The target is a LysR family substrate-binding domain-containing protein from Enterobacteriaceae.

Target sequence: MLEAKYDVGLVFNPGPVRLLQCLTLHRENLCLAVNETHSLADEKKVGVDRLKNEPIIATPHSVAPVLRDMIDLYLRQGGIEPYYRLETQLQQTIISLVAEGIGVAIVPESVKKLHYAGVKYLELEQSPAIEQVIIWHQDNSNPALNSFTRLARAIAER

Starting minibinder sequence: MLRIFVEIDTDDKEKSLKLAKVIFKVNNLVKFDEGKDGIEIYELDLLSDEEIESFLEGYIKVIRGE

The predicted pose of the binder on its target:
Amino acid sequence: MLEAKYDVGLVFNPGPVRLLQCLTLHRENLCLAVNETHSLADEKKVGVDRLKNEPIIATPHSVAPVLRDMIDLYLRQGGIEPYYRLETQLQQTIISLVAEGIGVAIVPESVKKLHYAGVKYLELEQSPAIEQVIIWHQDNSNPALNSFTRLARAIAER
Amino acid sequence: MLRIFVEIDTDDKEKSLKLAKVIFKVNNLVKFDEGKDGIEIYELDLLSDEEIESFLEGYIKVIRGE
């Protein structure tokens, strides 16, 4: 929740929060990272049903609650009871474990920029997205907030 | 005066460095908290419309990969 001492938060989207307004600045899908020898490695896009028996490597909920909740919901809505074989906090560590064949991982697409050898990245059907957003309280009366949000929207639309 | 809270993901070192540069151009950096979980948290104040515009131009450009 945005604390009363702040006018604006530039954050990863925390999901719907009562009385907060939200402006999305950037959206990034999730993807599936697998070892290059994995049976799925040559597929371009996979449905959530393909993850049913896959050991998953993820960040702990305490470490990345928004990302982890997003992954949990995606799997649960697809009827999957996830098997989280290992939890570790850094995406770089997760990808190195995927490359060693320890499990698969659902990660933001930008993780591809690591170019980690031995890993293939697959699109996820109906992928959820991580959003970078501006949030503020709808009742905030600070006059500078109107200038901020108006300008942010204008710049983002260019 | 506008008081801002900014989360930065340190897993993308190039983007996080660019974001830090945008933040440090603002003379009123209030405090830095090395959050857990690959997230750094910055608190800063924007004192004028000129500071607001400068910050937003730089921040949005980096976030969108431009």

All structures and outcomes below are computed predictions, and none has been tested by experiment.

Step 1. Upon R3Y/L46V, the complex is predicted to form about as readily as with the starting design, our first template. Binder position 3, in the first strand, hydrogen-bonds to target D7 and V8 through its backbone, which tyrosine does as well as arginine. Both side chains rest against target Y6. The shorter V46 loses contact with target F148 at no apparent cost. The template stays.

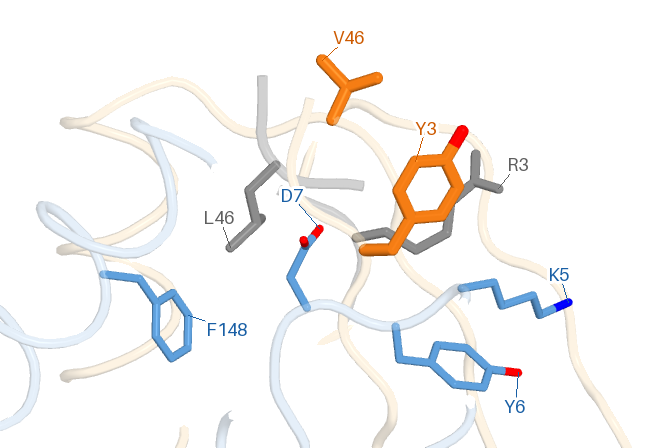
R3Y/L46V near target K5, Y6, D7 and F148, with old side chains in gray, new ones in orange and target residues in blue. Each close-up shows one of several predicted models, with close polar atoms joined by dashes; only those that persist from model to model count as bonds in the text.

Step 2. Under D9P/F32L, predicted binding is better. At the end of the binder's first strand, proline replaces a charged side chain against target F12, a plausible gain beside an aromatic ring. In the next loop, binder T10 gains hydrogen bonds to target V63 and Q89, and binder D11 now pairs backbone to backbone with target Q91. Proline may help set this loop's shape, but binder L32, which only grazes target Y6, could also contribute. Both changes enter the template.

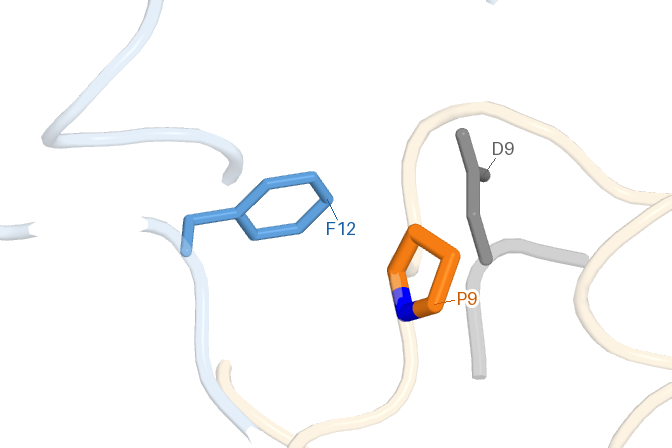
D9P beside target F12.

Step 3. Compared with the template, I4E/F5P/L46F/I60G produces far looser predicted binding, and no reliable pose emerges. In the template, binder F5 pairs with the backbone of target V8 and L10, joining the two proteins strand to strand. Proline lacks the amide hydrogen this pairing needs. Meanwhile, I4E puts a charge where the binder covered those same nonpolar residues, and I60G removes the side chain lying on target L25 and I155. Any of these could be responsible, and the variant is dropped.

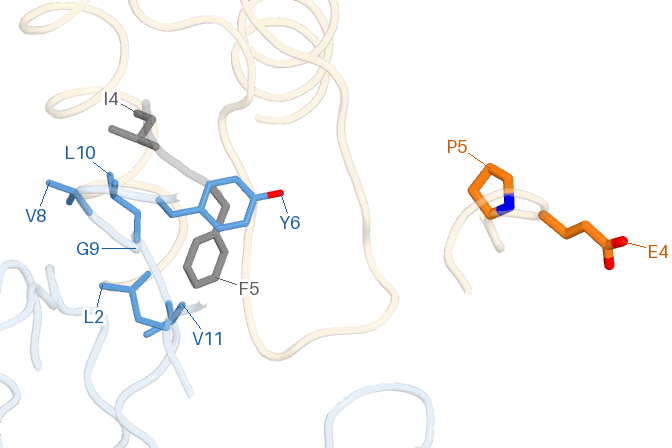
F5P and I4E laid onto the earlier design's pose, with target L2, Y6, V8, G9, L10 and V11.

Step 4. Modeling suggests that, upon F5N/D37E/E43L/Y59F, the binder loses affinity. Its N5 preserves the strand pairing, but of the broad patch that phenylalanine covered, including target V11, it packs only against Y6. Binder L43 cannot make the glutamate's hydrogen bond to that tyrosine. Binder F59 keeps its contacts, and E37 is barely in reach of the target. Reduced packing around target Y6 and V11 is a likely cause, and we keep the template.

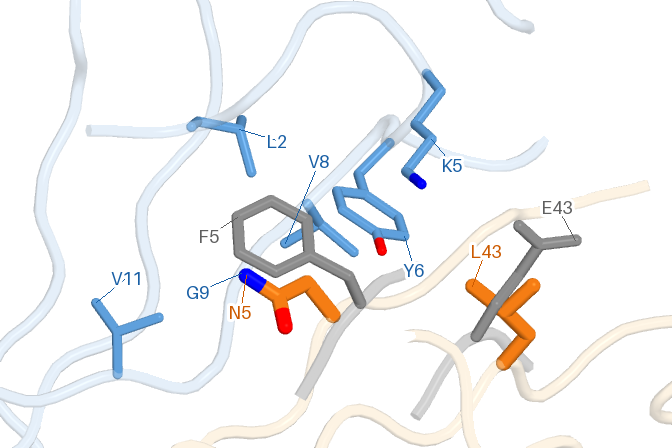
F5N and E43L with target L2, K5, Y6, V8, G9 and V11.

Step 5. Upon M1I/R3G/K15R/D49K, the complex is expected to form about as readily as before. Binder positions 1 and 3 keep their backbone hydrogen bonds, to target N142 and D7 respectively. Even glycine serves at position 3, which suggests that the main chain does the work there. Binder R15 adds a salt bridge to target E28 and K49 reaches target L151, without a net benefit. None of these changes is kept.

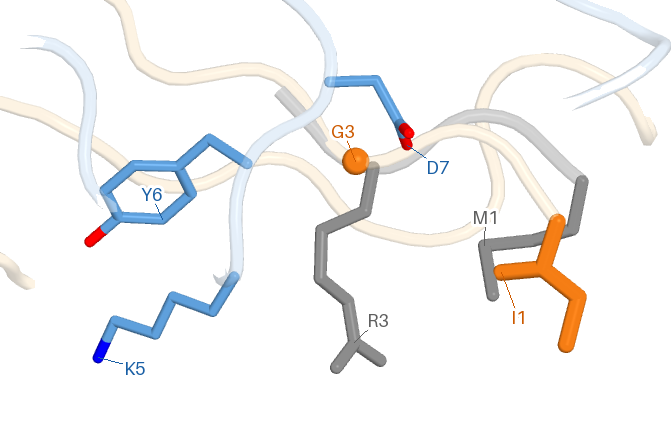
R3G and M1I near target K5, Y6 and D7.

Step 6. Under V6Y/T10L/Y59F/I60E, predicted binding is much worse, and the binder cannot be placed with confidence. In the template, its V6 sits on target L10 and its I60 on target L25 and I155. A bulky tyrosine may crowd the first site, while glutamate would be costly to bury in the second. T10L also removes the hydroxyl that bonded to the backbone of target V63. These effects cannot be separated, and the template stands.

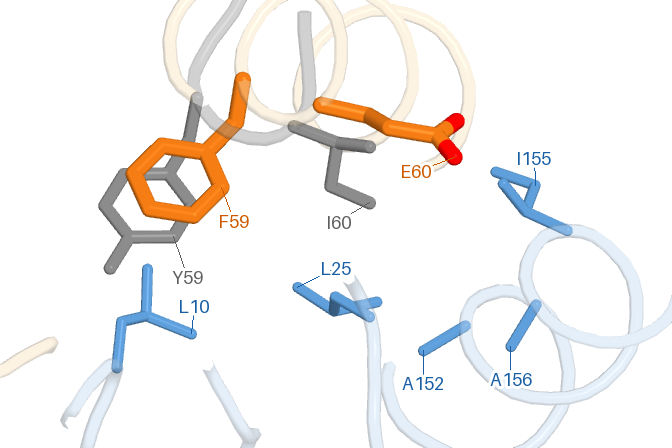
I60E and Y59F with target L10, L25, A152, I155 and A156.

Step 7. E43Q/E57Q gives predicted binding roughly equivalent to the template's. Binder Q43 loses the hydrogen bond to target Y6, and Q57, in the second helix, loses the salt bridge to target R158. Glutamine is about the size of glutamate, however, and both residues keep their packing, on target Y6 and I155 respectively. The polar bonds seem dispensable, although new ones to target Q92 and K113 may compensate. The template is unchanged.

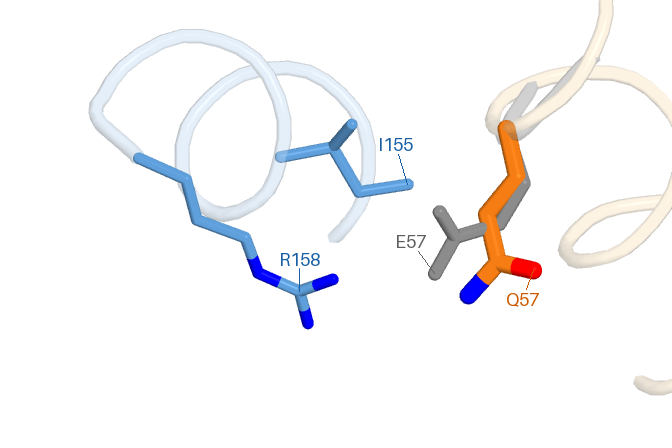
E57Q beside target I155 and R158.

Step 8. Upon F5P/L56Y, the modeled binder loses much of its affinity and has no trustworthy pose. Proline again takes a hydrogen-bond donor out of the binder's pairing strand. Its L56 had fitted against F148, L151 and A152 on a target helix, where a larger ring with a polar tip may not fit. F5P has now appeared in two such collapses, which makes it a strong suspect, though never an isolated one. We discard both changes.

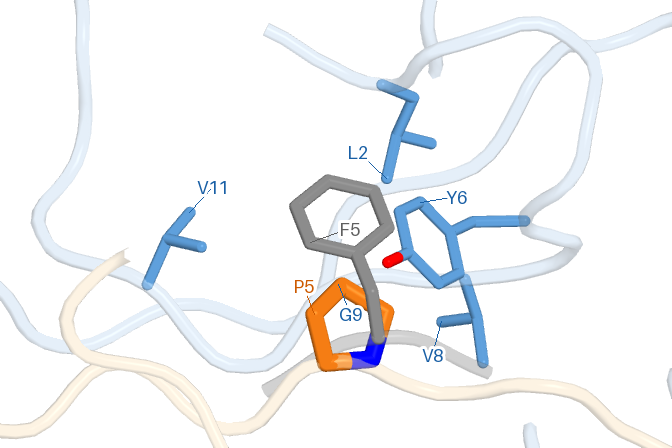
F5P with target L2, Y6, V8, G9 and V11.

Step 9. Upon V6R/L32M/E43Q/R64A, the complex is predicted to form far less readily. Binder R6 still touches target L10, but brings a long, charged side chain to a nonpolar site. Near the end of the binder's second helix, A64 gives up the arginine's packing and hydrogen bond with target A156. Binder M32 and Q43 make no lasting contact, and packing on target F12 and I155 is reduced. Since E43Q was tolerated in step 7, positions 6 and 64 are likelier causes. The variant is set aside.

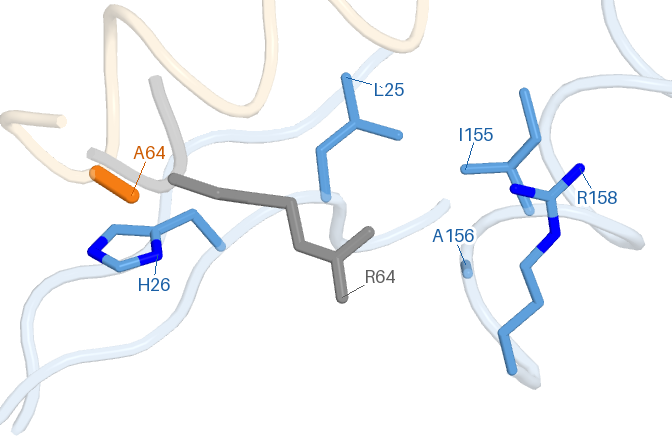
R64A with target L25, H26, I155, A156 and R158.

Step 10. Under L2I/F5Y/D11I/D37N, binding is predicted to improve. Binder I2 keeps the leucine's contacts, including target V8, A144, L145 and F148. Binder Y5 retains the strand pairing and keeps an aromatic ring on target Y6 and V11. In the binder's loops, I11 adds packing on target A64 while holding the backbone bond to Q91, and N37 settles against target P65. Removing two negative charges in favor of closer packing may outweigh the loss of binder T10's hydrogen bonds, but no single change can claim the credit. All four join the template.

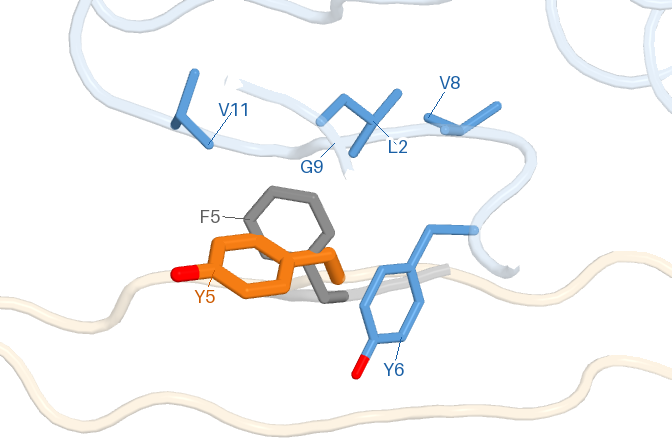
F5Y with target L2, Y6, V8, G9 and V11.

Step 11. Relative to this new template, K15H/L32R/G38D/I52L produces much looser predicted binding. Binder H15 loses the lysine's salt bridge to target E28, and R32 places a positive charge near target K5. Binder G38 had bonded backbone to backbone with target V63, whereas aspartate only leans against it, perhaps because the loop needs glycine's flexibility. Binder L52 still meets target F148 and looks the mildest change. Nothing is carried forward.

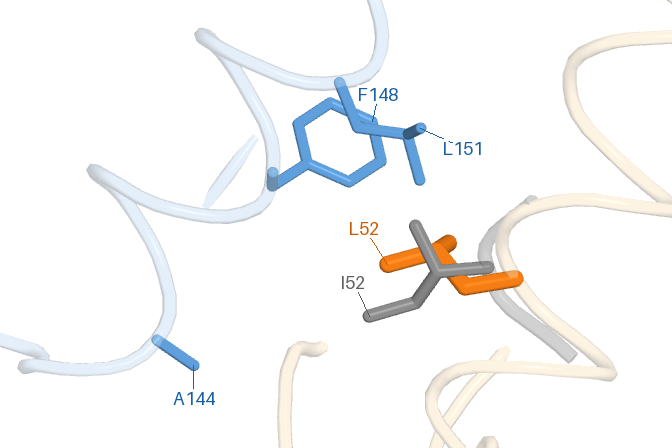
I52L with target A144, F148 and L151.

Step 12. Modeling indicates that, upon K36R/N37D/L46F/Y59H, the binder loses affinity. Returning its position 37 to aspartate gives up the contact with target P65. The smaller, more polar H59 in the binder's second helix still reaches target L10 but no longer L25, and binder I4 also slips off L10. Binder R36 and F46 have little or no contact. The loss plausibly comes from thinner cover of these nonpolar sites, and the template stays.

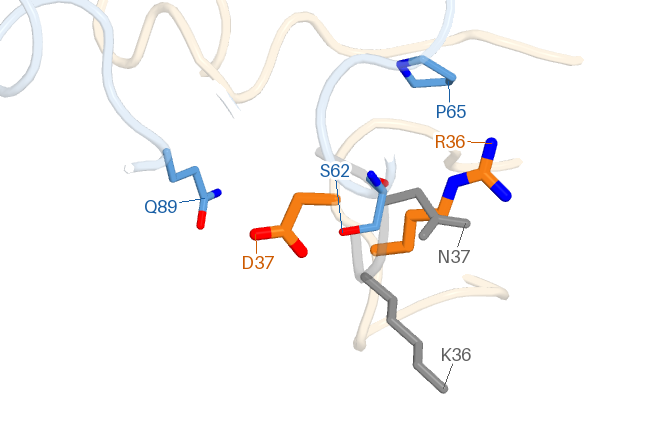
N37D and K36R with target S62, P65 and Q89, the old binder laid onto the new pose.

Step 13. Upon V6T/I39V/F55A/G65L, the modeled complex forms much less readily. Two of the binder's side chains shrink away from their partners: V39 from target F12, and A55 from target L10. Binder I11 also lets go of target Q91. There are new contacts, as binder T6 hydrogen-bonds to the backbone of target L10 and binder L65 packs against target S110 and K113. They apparently cannot make up for what is lost, so these changes are dropped.

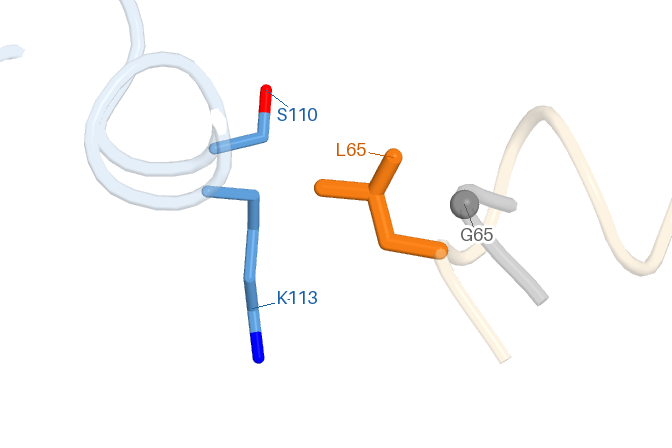
G65L beside target S110 and K113.

Step 14. Under I2T/I11V/Y59Q/G65N, predicted binding is far worse, with no dependable pose to inspect. In the template, binder I2 lies among target V8, A144, L145 and F148, and binder Y59 spans target L10 and L25. Polar replacements probably suit neither site. I11V also shortens the side chain on target A64, and G65N alters the residue whose backbone bonded to target K113. We retain the template.

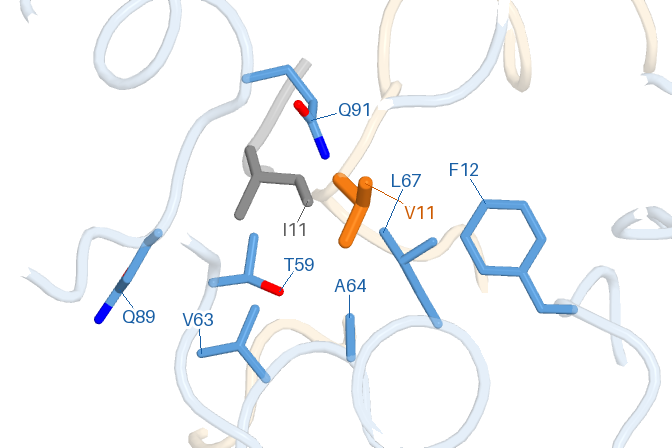
I11V with target F12, T59, V63, A64, L67, Q89 and Q91.

Step 15. I2T/R3E/I39M/F55Y gives far looser predicted binding than the template, again without a credible pose. Threonine at binder position 2 is a suspect once more, since leucine and isoleucine both serve there. R3E brings a negative charge near target D7, which the tolerated tyrosine and glycine did not. I39M and F55Y reshape the side chains facing target F12 and L10. The blame cannot be divided, and none is adopted.

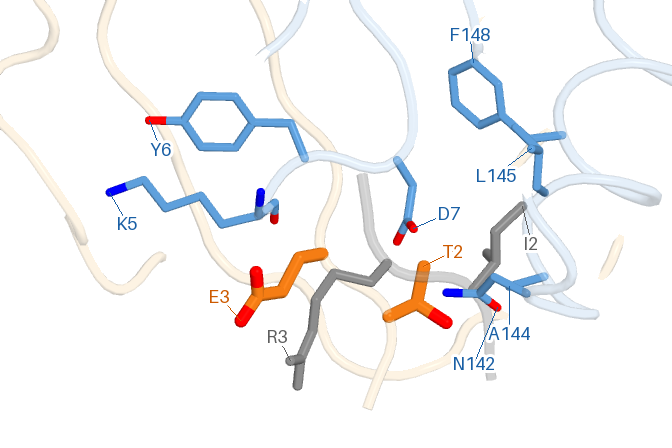
I2T and R3E with target K5, Y6, D7, N142, A144, L145 and F148.

Step 16. Modeling suggests that, upon K13P/E43Q, the binder roughly retains its affinity. Its P13, in the first helix, gains a contact with target L90 that lysine lacked. Its Q43 again packs on target Y6 without the hydrogen bond, supporting the idea that this bond matters little. The template remains.

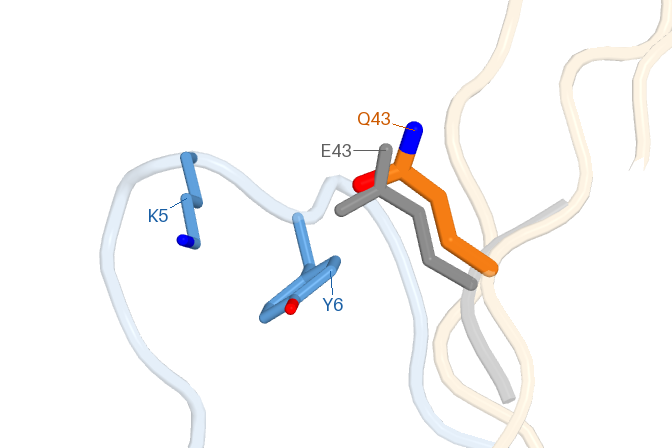
E43Q beside target K5 and Y6.

The best design overall is the template from step 10, carrying L2I/F5Y/D9P/D11I/F32L/D37N. It is predicted to bind better than the starting design, and its interface is modeled with confidence.

Final sequence: MIRIYVEIPTIDKEKSLKLAKVIFKVNNLVKLDEGKNGIEIYELDLLSDEEIESFLEGYIKVIRGE

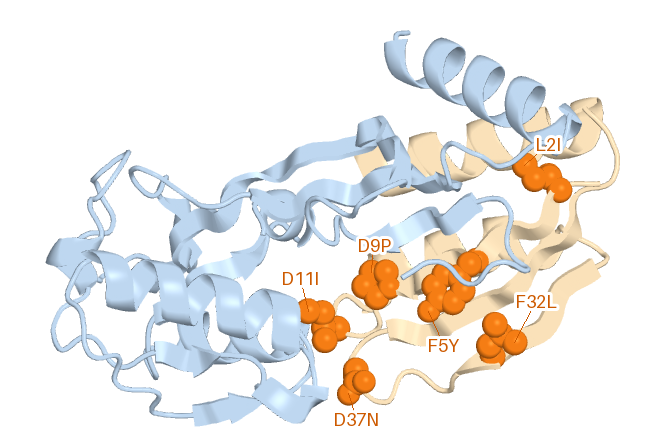
The whole final complex, with the target pale blue, the binder pale orange and the side chains that differ from the start as orange spheres.

The predictions favor a binder whose first strand pairs with target D7 to L10 and whose second helix covers the neighboring nonpolar surface. Because changes came in groups, the preferences at single positions are inferences. Along the binder's strand, they point to leucine or isoleucine at 2, branched nonpolar residues at 4 and 6, and an aromatic ring at 5. Along its helix, they favor keeping F55, L56, Y59 and I60 against target L10, L25, F148 and I155, with R64 reaching target A156. Around target F12 and V63 to P65, the favored binder residues are P9, I11, N37, G38 and I39.

Binder position 3 accepts very different side chains, and glutamine can replace glutamate at 43 and 57. Extra salt bridges or peripheral contacts do not reliably improve predicted binding. The predictions argue against proline in the middle of the pairing strand, polar or charged groups on the nonpolar patch, shrinking the side chains that cover it, and like charges close to target K5 or D7.